Researcher: The target is the flagellar basal body rod protein FlgB from Undibacterium, and this site mixes acidic side chains, exposed backbone and hydrophobic patches. How does a nanobody make up for the water it strips from such a surface?

Target: MTHNLQSVTTATVGLALDAATLRHQAIANNIANVNTEGYVPVQINFASYMEQLEQLSAPTQGKGSQKHSIGQLELEPVFDVNGNPAKVSLDTEVAAMAHNTVQYQALIKALNRHYAIMSSAVTDGKK

Starting nanobody: QVQLVESGGGLVQPGRSLRLSCAASGYTLKIKAMAWYRQAPGKQRELVASINSSGSSGYADSVKGRFTISRDNGKNTVYLQMNSLKPEDTAVYYCNVFQRDYWGQGTQVTVSS

Modeller: Every structure here, and every gain, loss or tie, is computed rather than measured. Numbering is sequential along each chain, not an antibody scheme. Changes are always the nanobody's, and the residues they touch are the target's. Each design builds on the template, the best so far.

Researcher: S50 in CDR2 grazes target P77 and F79, R100 in CDR3 bonds with Q72 and E74, and Y102 has no steady contact. Briefly: S50D, R100D, Y102L and predicted binding?

Modeller: They impair it severely, leaving no reliable pose. Swapping a salt bridge to E74 for like-charge repulsion is a plausible cause.

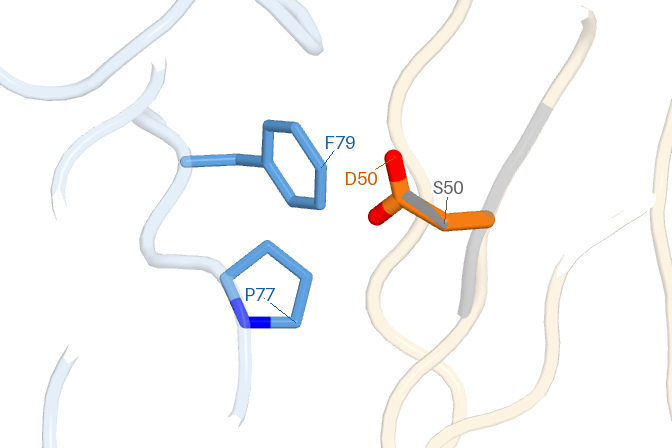
S50D overlaid on the template's pose near P77 and F79, with the old side chain gray, the new one orange and target residues blue. Only one of the repeated predictions is pictured each time, with dashes for its possible hydrogen bonds; the description keeps to bonds found in a majority of the models.

Researcher: K32 in CDR1 salt-bridges to target E74, S56 in CDR2 brushes F79, and F98 in CDR3 rests on V42, E76 and P77. Which way would K32P, S56T and F98D move predicted binding?

Modeller: Sharply downward, with no convincing placement. Proline cannot keep the salt bridge, and aspartate probably repels E76.

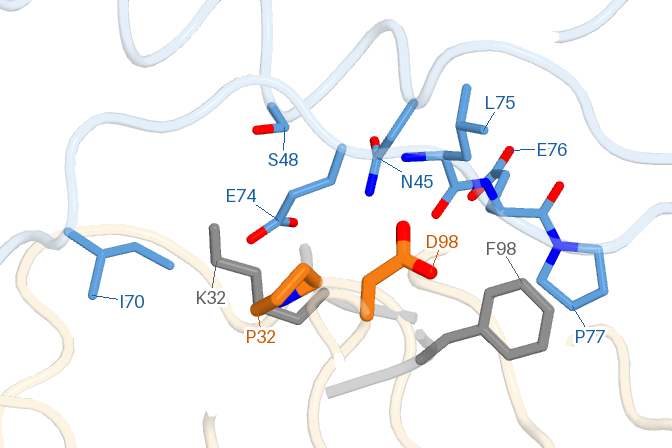
F98D and K32P overlaid on the template's pose, near E74, E76 and P77.

Researcher: I31 in CDR1 lies against target A47, S48 and E51, its backbone bonding to N45. A33 touches E76, and G58 in CDR2 skims F79 and G83. With I31R, A33T and G58D, should we expect improvement?

Modeller: No, expect a steep decline and an uncertain pose. All three add bulk, so crowding is possible.

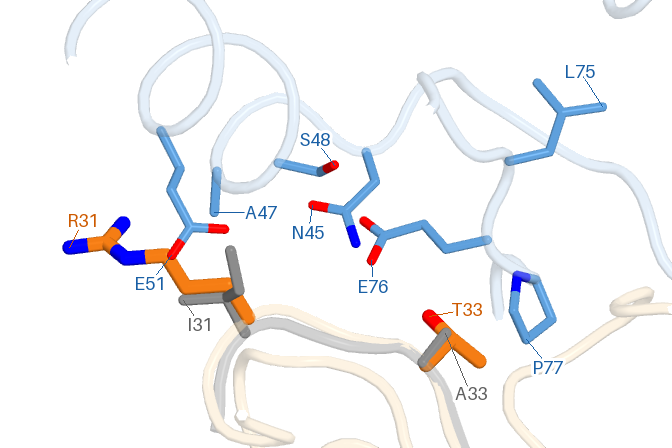
I31R and A33T overlaid on the template's pose, near A47, E51 and E76.

Researcher: S53 in CDR2 hydrogen-bonds to target E76, which F98 also touches. What do S53D and F98Y do to the complex's predicted strength?

Modeller: They weaken it greatly, and no clear pose emerges. I suspect the aspartate, which replaces a hydroxyl donor with negative charge beside E76.

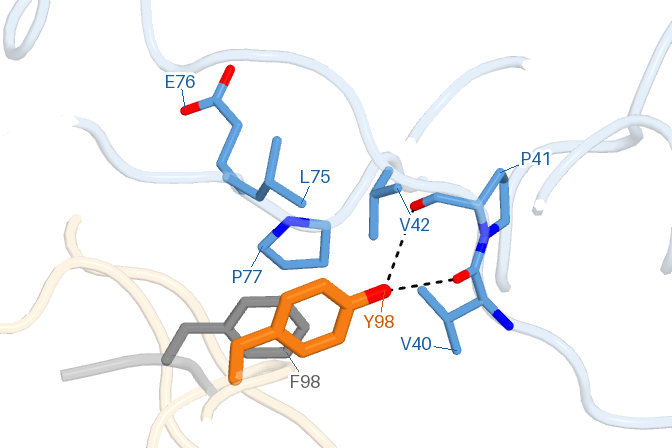
F98Y near V42, E76 and P77.

Researcher: S57 in CDR2 lightly touches target F79 and G83, and Q99 in CDR3 grazes V42 and L75. Is my colleague right that S57W with Q99F should bind more poorly than the template?

Modeller: Yes, far more poorly by prediction, without a dependable pose. The large rings may not fit, though the contacts cannot establish that.

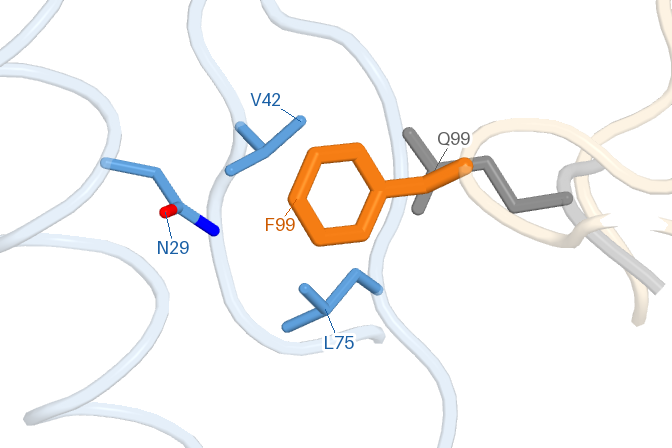
Q99F near V42 and L75.

Researcher: S56 brushes target F79, and F98 covers V42, E76 and P77. Can I order S56V with F98L without worrying about losing binding?

Modeller: No, predicted binding drops heavily and the pose becomes unreliable. Leucine may cover P77 less well than a flat ring.

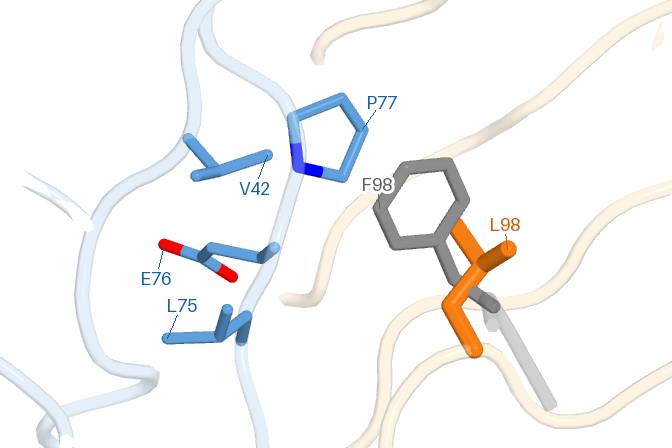
F98L overlaid on the template's pose, near V42, E76 and P77.

Researcher: K32 pairs with target E74, while Y59 in CDR2 just reaches G83. Briefly: K32R, Y59H and predicted binding?

Modeller: They improve it, making this the template. R32 bridges to both E51 and E74, and the nanobody's Y27 gains a hydrogen bond to E74. H59 stays marginal, so arginine's broad charged group is the likelier reason.

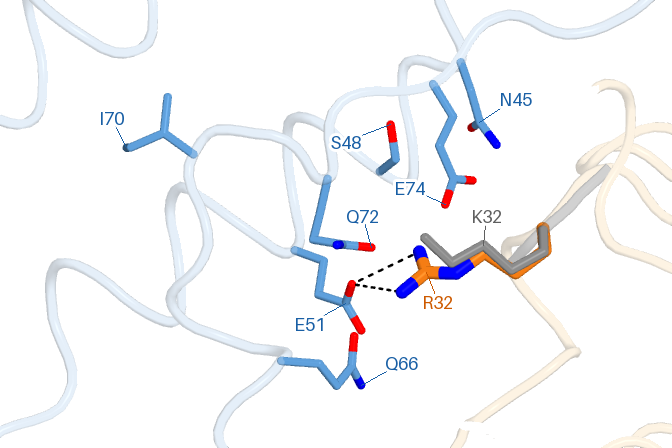
K32R near E51 and E74.

Researcher: R32 bridges those glutamates, N52 in CDR2 touches target E76 and bonds to P77's backbone, and S53 bonds to N45 and E76. Where would R32F, N52Y and S53H move predicted binding?

Modeller: Far downward, with no credible pose. Rings probably cannot reproduce that network of salt bridges and hydrogen bonds.

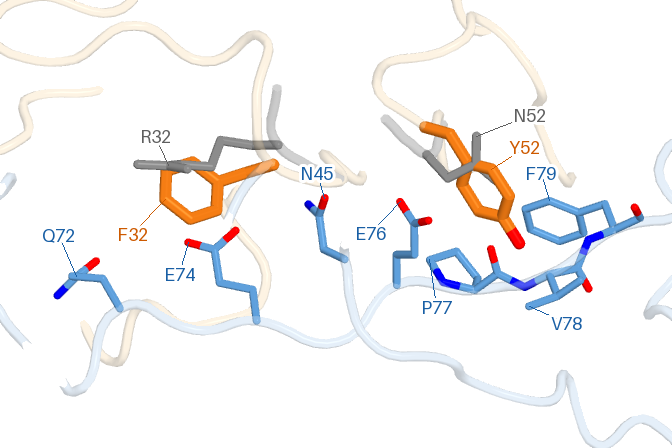
R32F and N52Y overlaid on the template's pose, near E74, E76 and P77.

Researcher: I31 touches target N45, A47 and E51, S53 bonds to N45 and E76, and F98 lies on V42, E76 and P77. Should we expect improvement from I31L, S53G and F98L?

Modeller: No, expect a large decline, with placement unresolved. Losing the serine hydroxyl and the aromatic ring could each contribute.

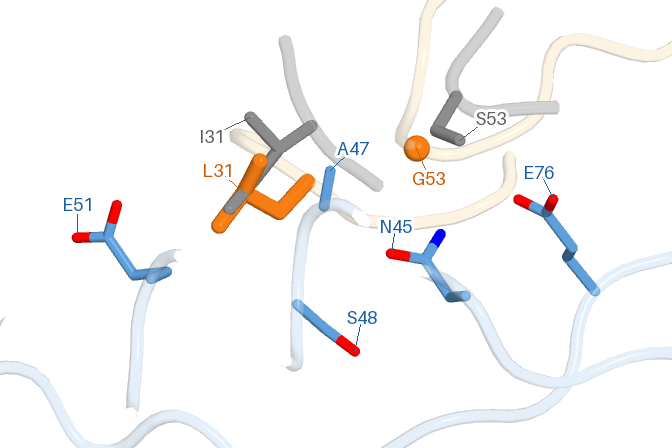
I31L and S53G near N45, A47 and E76.

Researcher: I31 still rests on target A47 and E51, and S57 skims F79 and G83. What do I31N and S57T do to predicted strength?

Modeller: They weaken it. N31 keeps the backbone bond to N45 and contact with A47 but loses E51, while T57 remains peripheral. These small differences don't clearly explain the decline.

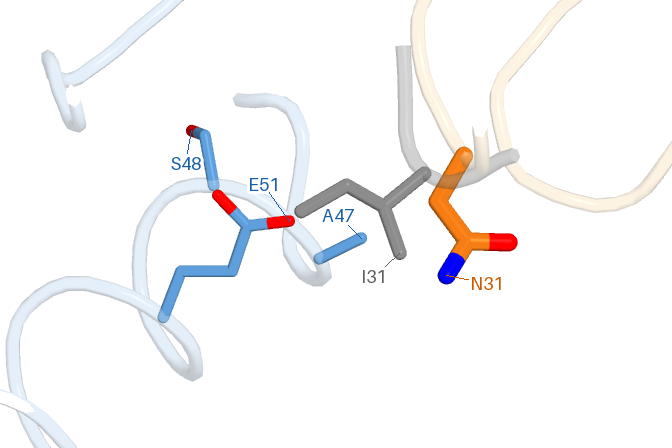
I31N near A47, S48 and E51.

Researcher: Take I31G, F98Y and Q99L, where I31 touches target N45, A47 and E51, F98 covers V42, E76 and P77, and Q99 grazes V42 and L75. My colleague expects poorer binding. True?

Modeller: No, it is predicted to bind more strongly and becomes the template. G31 keeps only the backbone bond, Y98 keeps E76 and P77, and L99 settles against L75. R32 now lies along A47 and S48, still salt-bridged to E74, while Y27 takes over the packing against E74. Glycine may make room for this, and leucine suits a hydrophobic neighbor, but no change is isolated.

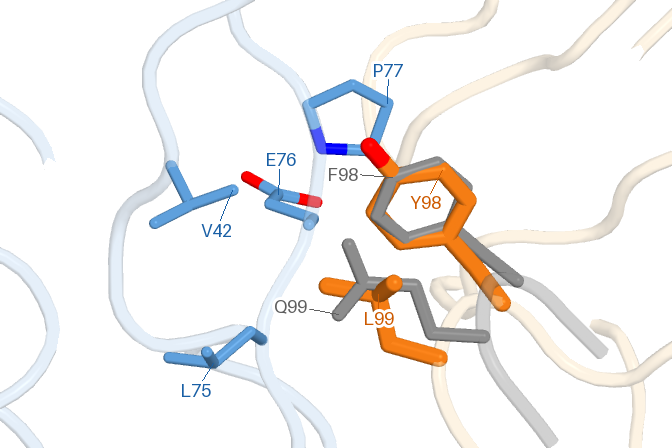
F98Y and Q99L near L75, E76 and P77.

Researcher: M34 in CDR1 has no steady contact, and S56 now rests on target F79. Can I order M34L with S56G without losing binding?

Modeller: Yes, predicted binding holds steady, and the template stays. L34 makes no lasting contact and G56 only brushes F79, suggesting that this packing matters little.

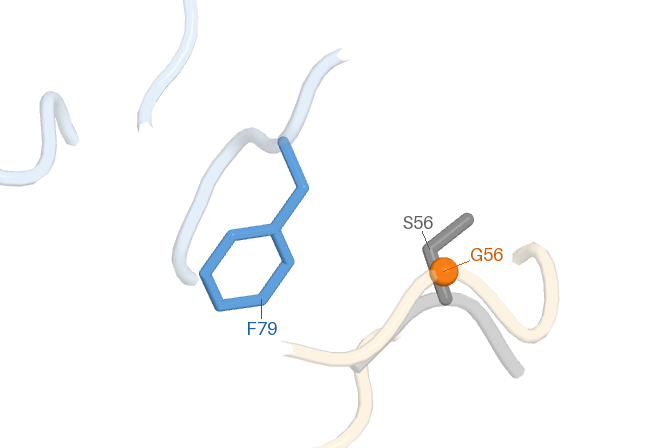
S56G beside F79.

Researcher: K30 in CDR1 and Y102 in CDR3 lack steady contacts, and S56 rests on target F79. Briefly: K30S, S56G, Y102I and predicted binding?

Modeller: They improve it, and all three enter the template. S30 grazes A47, G56 skims F79, and I102 has no steady partner. The contacts don't explain the gain.

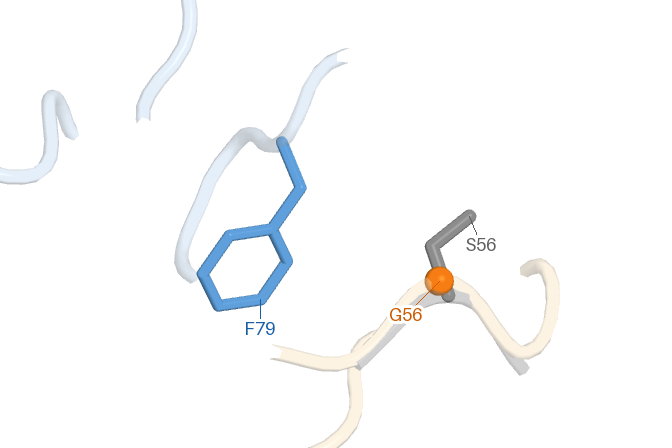
S56G next to F79.

Researcher: R32 bridges target E51 and E74, Y98 covers E76 and P77, and R100 engages Q72 and E74. In what direction would R32K, Y98F and R100K move predicted binding?

Modeller: Downward. F98 adds V42 and L75, but K32 retains only its E51 bridge, K100 keeps E74 while losing Q72, and Y27 stops packing against E74. Charge alone seems insufficient, probably because arginine can bond to more partners at once.

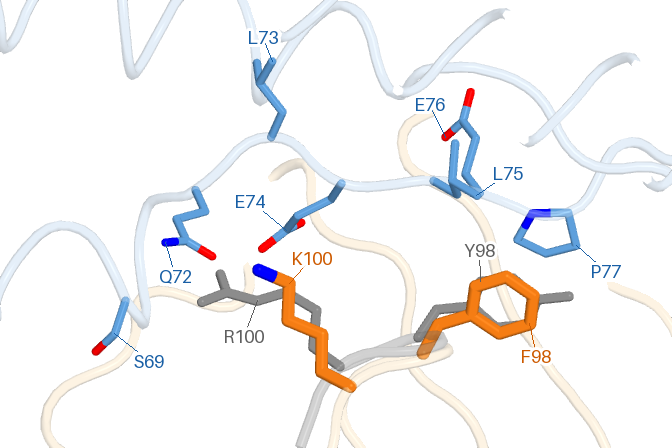
Y98F and R100K near Q72, E74, E76 and P77.

Researcher: Y27 in CDR1 bonds to and leans on target E74, G58 skims F79 and G83, and L99 meets L75. If we introduce Y27D, G58I and L99Q, should we expect improvement?

Modeller: No, expect a large decline. D27 gives up E74 and sits near the like-charged E51, and Q99 only grazes V42 and L75. I58 gains F79, N84 and P85, while N52 trades E76 for F79. Repulsion and lost contacts likely outweigh the new packing.

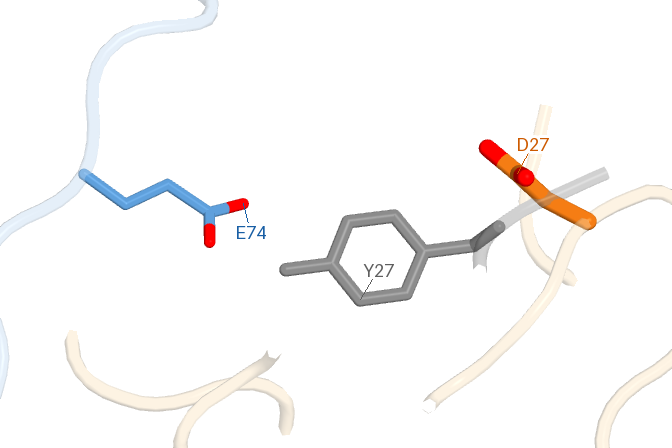
Y27D near E74.

Researcher: A33 sits against target E76, and S57 brushes F79 and G83. What do A33K and S57I do to predicted strength?

Modeller: They weaken it drastically, leaving no trustworthy pose. Lysine complements glutamate in charge, but may not fit where alanine already touches it.

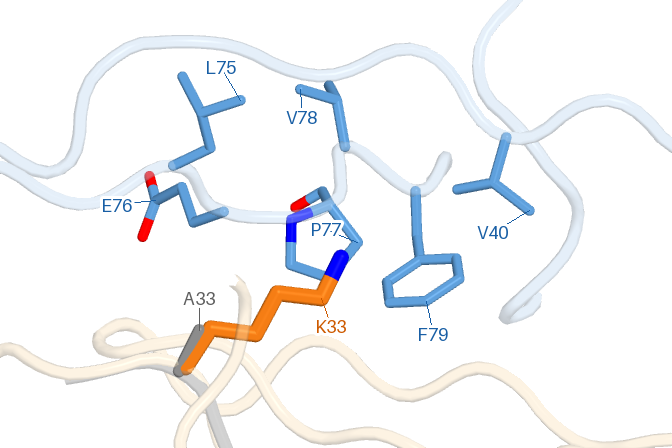
A33K overlaid on the template's pose, near L75, E76 and P77.

Researcher: R32 lies along target A47 and S48 and bridges E51 and E74, while G58 skims F79 and G83. Is my colleague right to expect poorer binding from R32Y with G58S?

Modeller: Yes, much poorer by prediction, with no settled pose. Tyrosine cannot form those salt bridges, though a cost from serine is also possible.

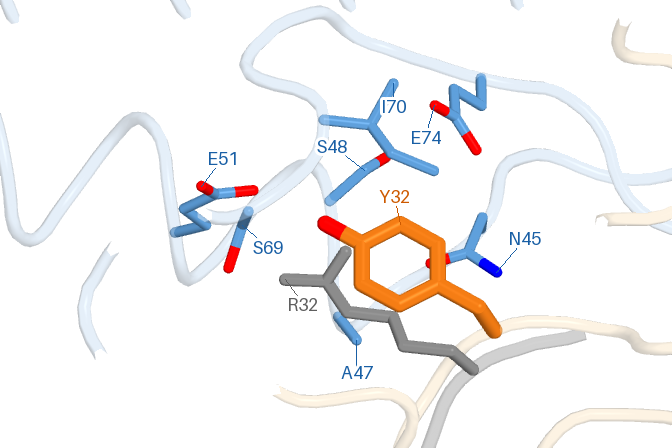
R32Y near A47, S48, E51 and E74.

Researcher: Which design is best overall?

Modeller: The one carrying K30S, I31G, K32R, S56G, Y59H, F98Y, Q99L and Y102I. It is predicted to bind far better than the start, with a confidently modelled interface.

Final nanobody: QVQLVESGGGLVQPGRSLRLSCAASGYTLSGRAMAWYRQAPGKQRELVASINSSGGSGHADSVKGRFTISRDNGKNTVYLQMNSLKPEDTAVYYCNVYLRDIWGQGTQVTVSS

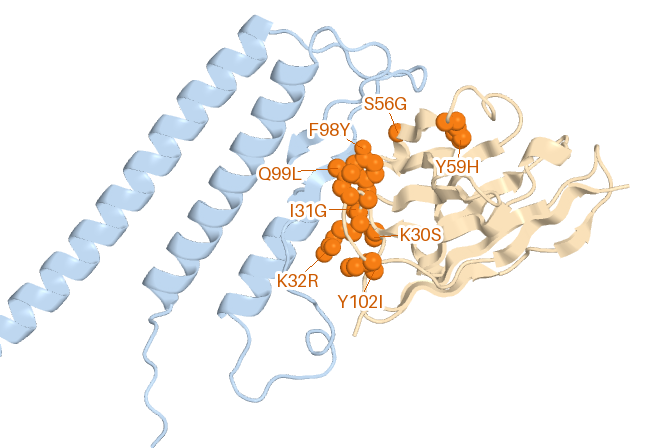
The final complex, target pale blue and nanobody pale orange, with side chains that differ from the start as orange spheres.

Researcher: What does this target want from a binder?

Modeller: The predictions favor arginines at nanobody positions 32 and 100, the first spanning target E51 and E74, the second Q72 and E74, with Y27 also bonding to E74. They favor small A33 against target E76, and compact hydrogen-bonders, N52 and S53, for P77's backbone and E76. Position 98 suits an aromatic ring over P77, and 99 a leucine against L75. Position 31 bonds to target N45 through its backbone, so glycine can serve.

They disfavor acidic residues near the target's glutamates, rings or lysine in place of R32, and added bulk at 33, 57 or 58. Since changes always come in groups here, each preference remains an inference.